Q: A phenylalanine on a target helix, surrounded by other nonpolar side chains and several aspartates, marks this site. The target is a DUF3791 domain-containing protein from the FCB group, possibly just one domain of it: MDDKYKIPYINACIRAFAKRFSLSVKNAFLYLYRFKGVDFLNDFYSVEHLQSIDDAVDDLIVICKKNGGLLI

The starting binder is a nanobody, numbered sequentially along its chain: EVQLVESGGGLVQPGGSLTLSCAASGSVLELLAAAWYRQAPGKKRELVAGIGPTNKTLYMDSVKGRFTISRDNAKNSVYLQMNSLRAEDTAVYYCAARVLDRDGILGAYWGQGTLVTVSS

Here is the predicted structure of the unmutated complex.
Amino acid sequence: MDDKYKIPYINACIRAFAKRFSLSVKNAFLYLYRFKGVDFLNDFYSVEHLQSIDDAVDDLIVICKKNGGLLI
Amino acid sequence: EVQLVESGGGLVQPGGSLTLSCAASGSVLELLAAAWYRQAPGKKRELVAGIGPTNKTLYMDSVKGRFTISRDNAKNSVYLQMNSLRAEDTAVYYCAARVLDRDGILGAYWGQGTLVTVSS
């Protein structure tokens, strides 16, 4: 059951990230995929889903920046 | 090559305290996120506490108010302060971390575990 909600959670984070940076959902996904944000959400889901979506986006900004992303 | 090494486990009486440590060593640029998990005999591994890349902390309800996760970026280390220990806290405790290595690659690593036994 918990794995059933992981993909919707990741999608919600991508949409919130897109809104934060005024990106299309497609471009937000491509950025998060390229700079290890999607990998981080997948691998750290057990912790990330316990915080707000805005807090998760704050984490994604840091993760992506550390992996070569330019959005701040 | 990054390794995580836990320490600080042991035997303690109910109501007692222990501090667990998890040190990342090897080709480490930065420890970005970490969590403590535990596995009691015959049970599945479960999350205990986590600390994310923005230093926000999260706890399972069963440990909230008794356990505190923290980290020391200068030492590439994560800690779990465990207070008011109960028999139900008996488990092998594992550190998991997301570590940025010297090649700029973000990896996922687990320690070998440290045993905590709470018994009178």

How should I read the effects of editing it?

A: Every structure and binding effect here is computed rather than measured. Each variant is built on the running best and compared with it.

Q: Binder Ala34, in CDR1, grazes target Phe44. Would alanine 34 to tyrosine make binding worse or better?

A: Worse, by prediction. Tyr34 still only grazes Phe44, so the ring probably adds bulk without useful contact.

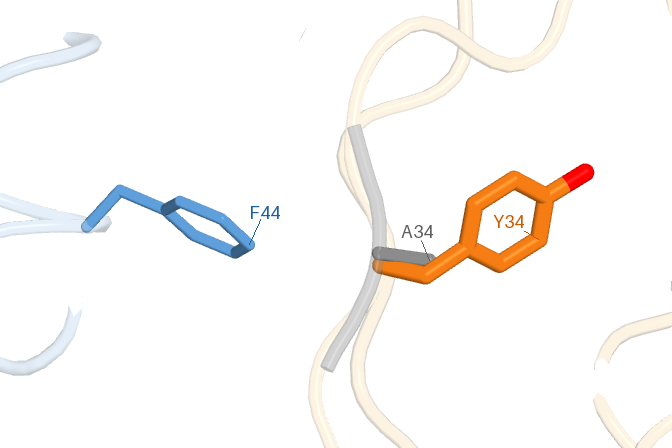
Alanine 34 to tyrosine near target Phe44, with the old side chain gray, the new orange and target residues blue. Here and below, any dashes link polar atoms that lie close in one sampled model; some don't hold up in repeat predictions, and the text doesn't count them.

Q: Gly50, in CDR2, just reaches target Val47. Does glycine 50 to valine weaken or strengthen the grip?

A: It greatly weakens the predicted grip. No reliable pose emerges, perhaps because there is little room for a side chain.

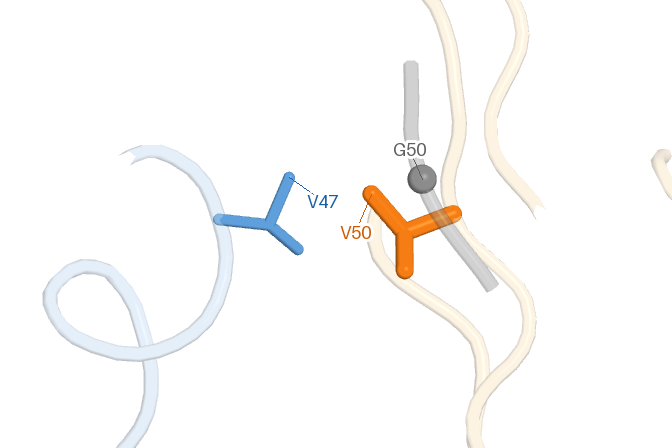
Glycine 50 to valine beside target Val47.

Q: Leu58, in CDR2, rests against target Val47, Leu50 and Gln51. Does leucine 58 to valine leave affinity intact?

A: No, predicted affinity rises sharply, and this becomes the running best. Val58 keeps target Val47 and Leu50 while easing off Gln51. A shorter nonpolar side chain may let the surfaces settle together.

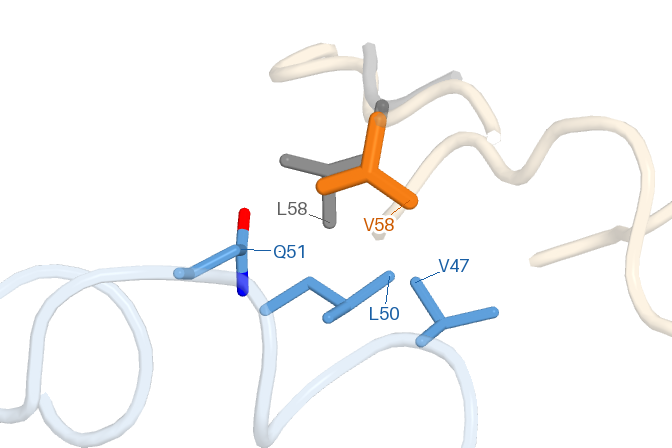
Leucine 58 to valine with target Val47, Leu50 and Gln51.

Q: Thr54, in CDR2, touches target Asp58 and hydrogen-bonds to Asp59. Would threonine 54 to glutamine bind worse or better?

A: Worse, as modelled. Gln54 bonds to the backbone of target Asp58 and touches Val62, but the Asp59 bond goes, as does binder Lys56's salt bridge to Asp58. Glutamine may be too long here.

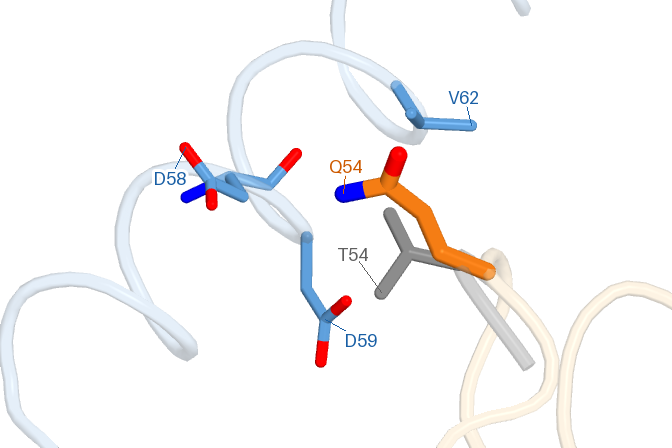
Threonine 54 to glutamine with target Asp58, Asp59 and Val62.

Q: Arg98, in CDR3, lies against target Phe40, Asp43 and Phe44. Does arginine 98 to alanine loosen or tighten the hold?

A: It tightens the predicted hold and is carried forward. Ala98 keeps both phenylalanines, and binder Ala108 now meets Asp43, though binder Leu106 leaves target Ile63. The aromatic rings plausibly prefer a small, uncharged neighbour.

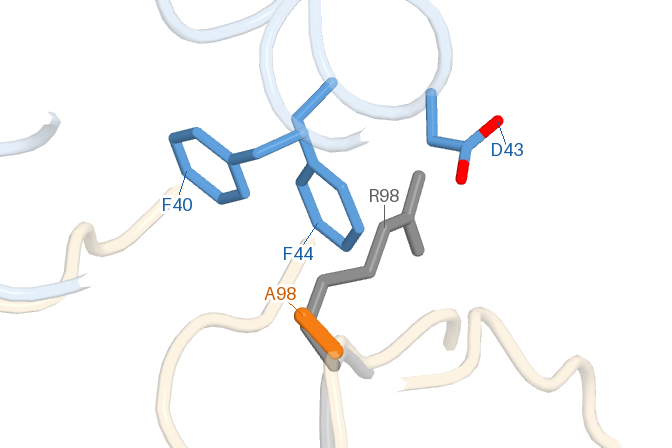
Arginine 98 to alanine with target Phe40, Asp43 and Phe44.

Q: Ala33, in CDR1, also touches target Phe40 and Phe44. Is affinity preserved with alanine 33 to phenylalanine?

A: No, computed affinity drops steeply. Phe33 adds target Val47 and binder Ala108 gains Phe44, but binder Pro53 and Ala98 both lose Phe40. The ring seems to wedge its neighbours away.

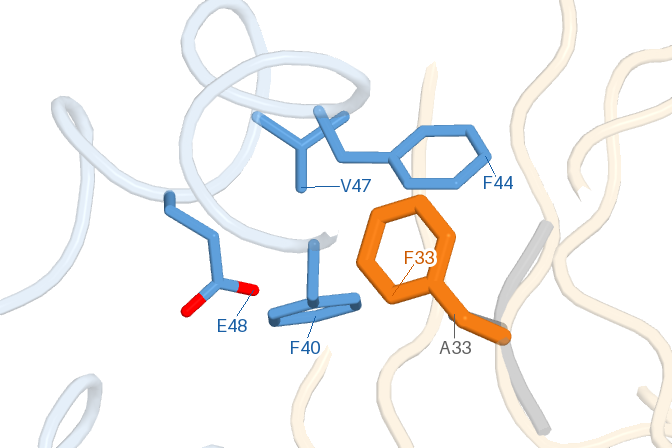
Alanine 33 to phenylalanine with target Phe40, Phe44, Val47 and Glu48.

Q: Ile105, in CDR3, has no lasting target contact. Would isoleucine 105 to asparagine make binding worse or better?

A: Neither, by prediction, so the running best stands. Asn105 is equally uninvolved, which probably explains it.

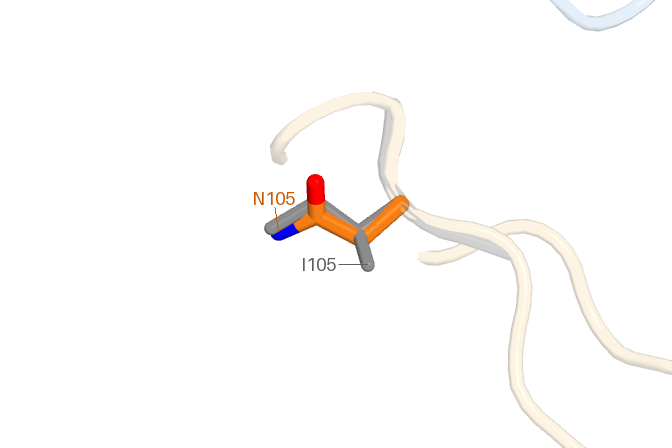
Isoleucine 105 to asparagine, with no target residue near enough to draw.

Q: Leu32, in CDR1, leans on target Ile63 and Lys66. Does leucine 32 to arginine weaken or strengthen the grip?

A: The modelled grip is much weaker. Arg32 touches the same residues, but its positive charge is likely unwelcome beside a lysine and a nonpolar isoleucine.

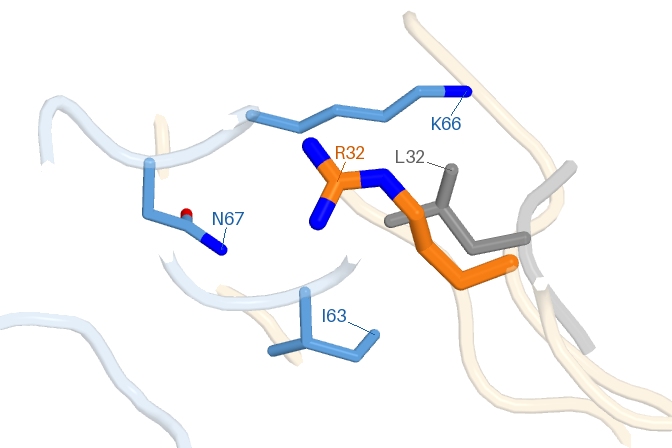
Leucine 32 to arginine with target Ile63, Lys66 and Asn67.

Q: Pro53, in CDR2, sits among target Phe40, Asp59, Val62 and Ile63. Does proline 53 to tryptophan leave affinity intact?

A: No, predicted affinity falls a long way. There is no dependable pose to inspect, but tryptophan is presumably too large for this space.

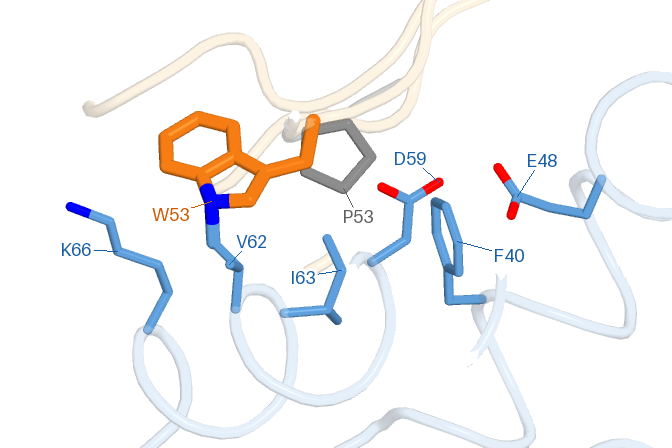
Proline 53 to tryptophan with target Phe40, Asp59, Val62 and Ile63.

Q: Glu30, in CDR1, forms a salt bridge with target Lys66. Binder Thr54 contacts target Asp58 and Asp59, and binder Val58 here meets target Val47, Leu50 and Gln51. Would glutamate 30 to tyrosine, threonine 54 to lysine and valine 58 to phenylalanine together bind worse or better?

A: Far worse, by prediction. Tyr30 touches Lys66 without the charge pairing, Lys54 takes over binder Lys56's bridge to Asp58, and Phe58 keeps valine's partners. CDR3 gains contacts, while binder Leu47 loses target Ser46. No single edit can be blamed.

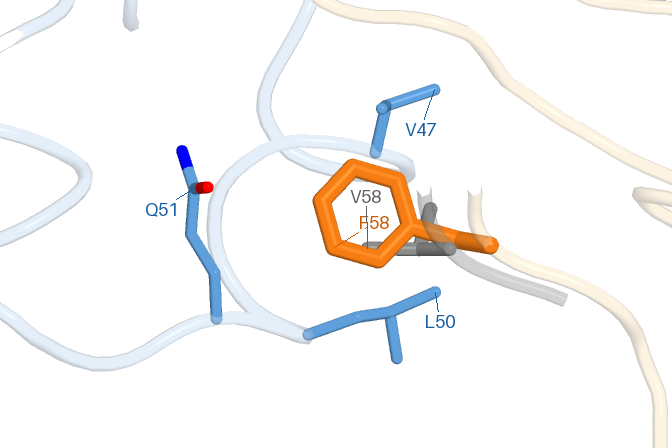
Valine 58 to phenylalanine with target Val47, Leu50 and Gln51.

Q: Gly52, in CDR2, grazes target Asp59. In CDR3, Val99 has no steady partner and Leu106 touches target Asn67. Do glycine 52 to threonine, valine 99 to isoleucine and leucine 106 to glutamine loosen or tighten the hold?

A: They tighten the computed hold, and all three join the running best. Gln106 hydrogen-bonds to Asn67, Thr52 skims target Val47, Glu48, Gln51 and Asp59, and Ile99 stays uninvolved. Binder Ala33 loses target Phe44, and binder Lys56 its bridges to target Asp55 and Asp58. The new amide pairing may help, but its share is not isolated.

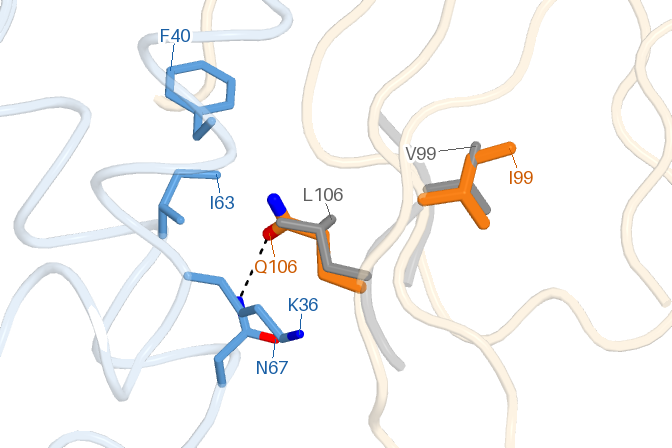
Leucine 106 to glutamine and valine 99 to isoleucine with target Lys36, Phe40, Ile63 and Asn67.

Q: Binder Ala33 now touches target Phe40, Ala98 touches Phe40 and Phe44, and Thr52 has those glancing contacts. Is affinity preserved with alanine 33 to serine, threonine 52 to alanine and alanine 98 to proline?

A: No, predicted affinity drops heavily. Ser33 shifts to Phe44, Ala52 no longer reaches target Val47, and Pro98 keeps both rings, while binder Ala108 loses target Asp43. A hydroxyl against an aromatic patch or a constrained CDR3 could be responsible.

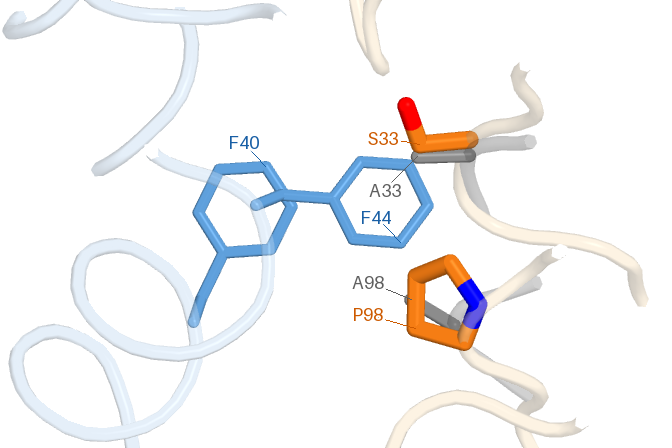
Alanine 98 to proline and alanine 33 to serine with target Phe40 and Phe44.

Q: Would proline 53 to tyrosine, amid target Phe40, Asp59, Val62 and Ile63, make binding worse or better?

A: Much worse, as modelled. Tyr53 hydrogen-bonds to target Lys66 but keeps only Val62 of proline's partners. Binder Leu32 loses Lys66, and Thr54 loses target Asp58 and its backbone bond to Asp59. The ring apparently cannot fit where proline does.

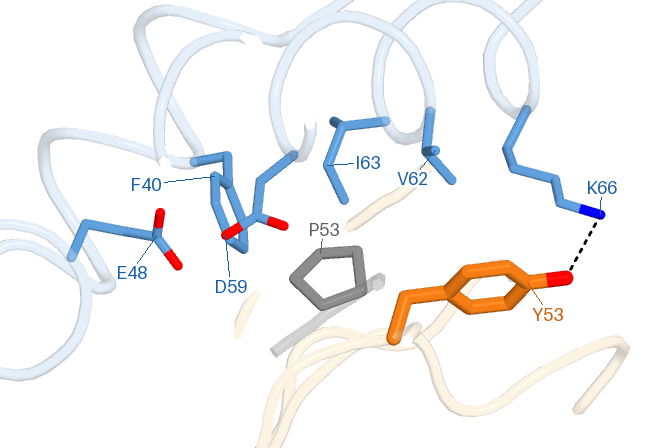
Proline 53 to tyrosine with target Phe40, Asp59, Val62, Ile63 and Lys66.

Q: Ala97, in CDR3, brushes target Phe44. Does alanine 97 to leucine weaken or strengthen the grip?

A: Neither, the predicted grip is essentially unchanged, and alanine stays. Leu97 also just brushes Phe44, suggesting a peripheral position.

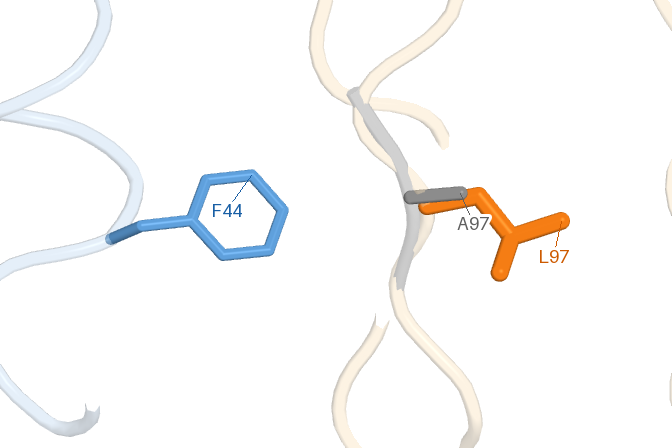
Alanine 97 to leucine beside target Phe44.

Q: Does proline 53 to aspartate, again facing target Phe40, Asp59, Val62 and Ile63, leave affinity intact?

A: No, computed affinity plunges. The binder adopts a different pose, with no stable contact for Asp53. A negative charge probably suits neither the nonpolar residues nor Asp59.

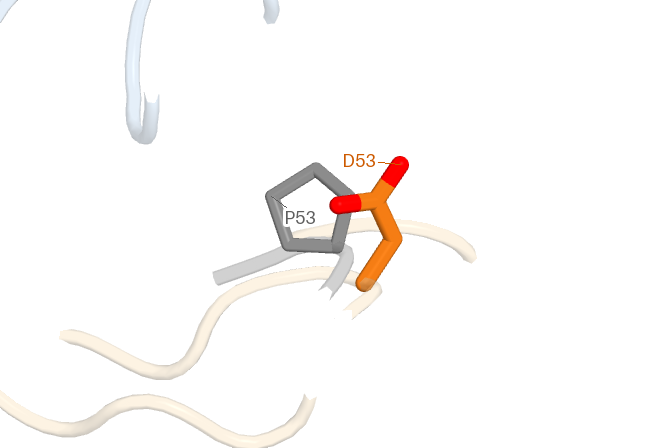
Proline 53 to aspartate, with the earlier binder overlaid on the variant's pose and no target residue near enough to draw.

Q: Binder Leu32 meets target Ile63 and Lys66, Gly50 grazes target Val47, and Pro53 sits by target Phe40 and its neighbours. Would leucine 32 to tyrosine, glycine 50 to tyrosine and proline 53 to leucine bind worse or better?

A: Far worse, by prediction, with no trustworthy pose. Crowding is plausible, since each edit adds bulk, but their effects cannot be separated.

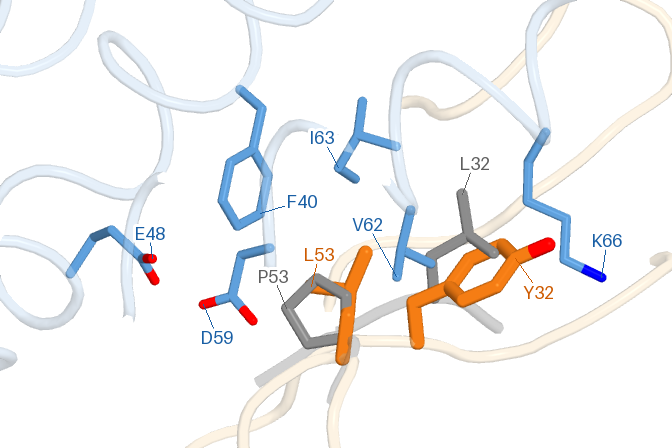
Proline 53 to leucine and leucine 32 to tyrosine with target Phe40, Val62, Ile63 and Lys66.

Q: Binder Thr54 now touches target Asp58 and bonds to Asp59 through both backbone and side chain. Does threonine 54 to histidine loosen or tighten the hold?

A: It loosens the predicted hold. His54 keeps those interactions and adds target Asp55, so the contacts do not explain the loss. As with glutamine, size may matter.

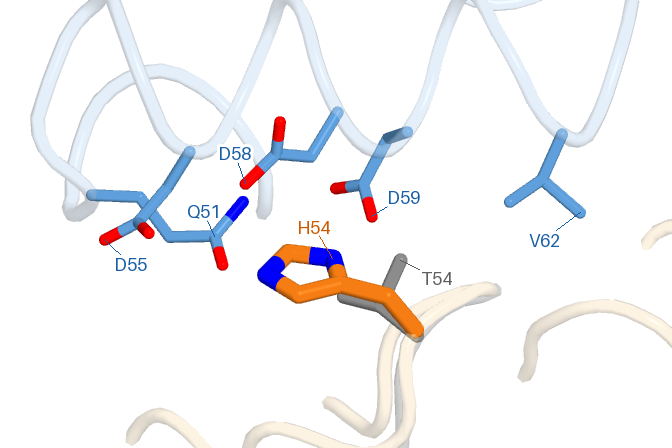
Threonine 54 to histidine with target Asp55, Asp58 and Asp59.

Q: Is affinity preserved with glycine 50 to methionine, where glycine only skims target Val47?

A: No, modelled affinity drops sharply. Met50 presses against target Phe40, Phe44 and Val47, but binder Ala33 loses Phe40 and binder Leu47 loses target Ser46. Taken with the valine variant, this suggests that a side chain here disturbs the surrounding fit.

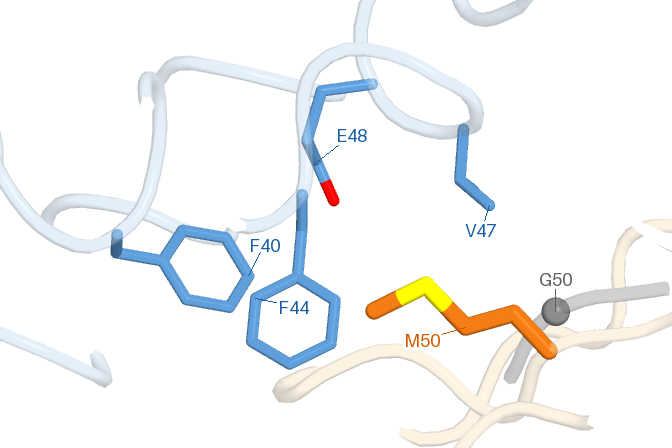
Glycine 50 to methionine with target Phe40, Phe44, Val47 and Glu48.

Q: Binder Ala33 touches target Phe40, Thr54 holds target Asp58 and Asp59, and Val58 meets target Val47 and Leu50. Would alanine 33 to leucine, threonine 54 to aspartate and valine 58 to tyrosine bind worse or better?

A: Much worse, as computed. Leu33 adds target Phe44 and Val47, Asp54 sits near the like-charged Asp59, and Tyr58 trades Val47 for a hydrogen bond to target Gln51. Binder Pro53 loses target Phe40, Val62 and Ile63. Crowding and repulsion may both contribute.

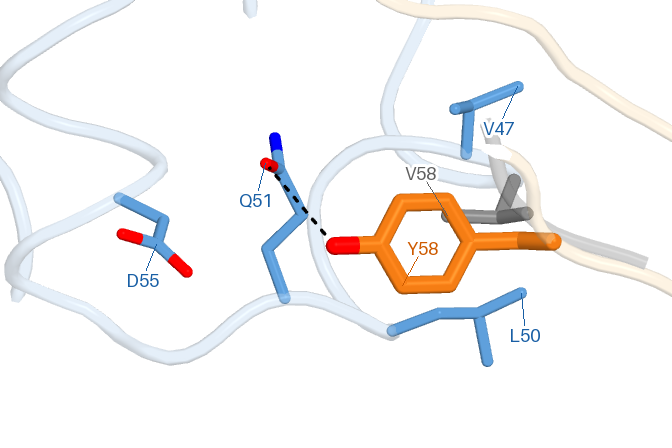
Valine 58 to tyrosine with target Val47, Leu50, Gln51 and Asp55.

Q: Which design comes out best overall?

A: The one carrying Thr52, Val58, Ala98, Ile99 and Gln106. It has a confidently modelled interface and is predicted to bind far better than the start: EVQLVESGGGLVQPGGSLTLSCAASGSVLELLAAAWYRQAPGKKRELVAGITPTNKTVYMDSVKGRFTISRDNAKNSVYLQMNSLRAEDTAVYYCAAAILDRDGIQGAYWGQGTLVTVSS

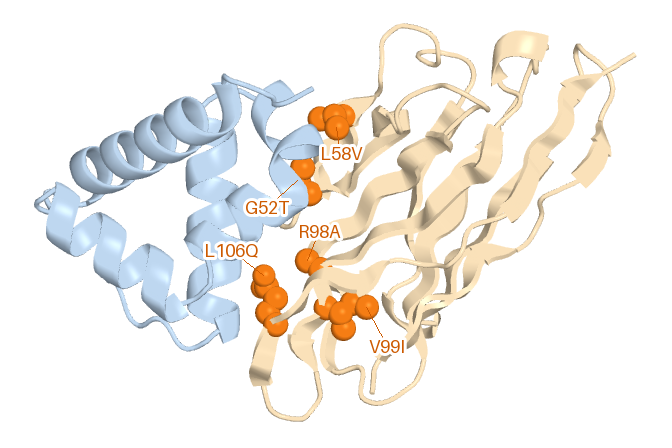
The whole final complex, with the target pale blue, the binder pale orange and side chains that differ from the start as orange spheres.

Q: What does this target want from a binder?

A: The predictions favor compact residues against its nonpolar helical surface: binder Pro53 among target Phe40, Val62 and Ile63, alanines at binder positions 33 and 98 by the phenylalanines, glycine at 50, and valine at 58 against target Val47 and Leu50. Binder Leu32 supplies an uncharged partner for target Ile63 and Lys66.

Around that core, they favor a small hydrogen-bonding threonine at binder position 54, facing target Asp59. The best design also pairs binder Glu30 with target Lys66 and binder Gln106 with target Asn67, though neither is tested alone. Binder positions 97 and 105 tolerate the edits tried.

They argue against bulk at binder positions 33, 34, 50, 53 and 54, positive charge at 32 or 98, and negative charge at 53. A larger side chain can touch more of this target and still lower predicted affinity, often while its neighbours lose their own contacts.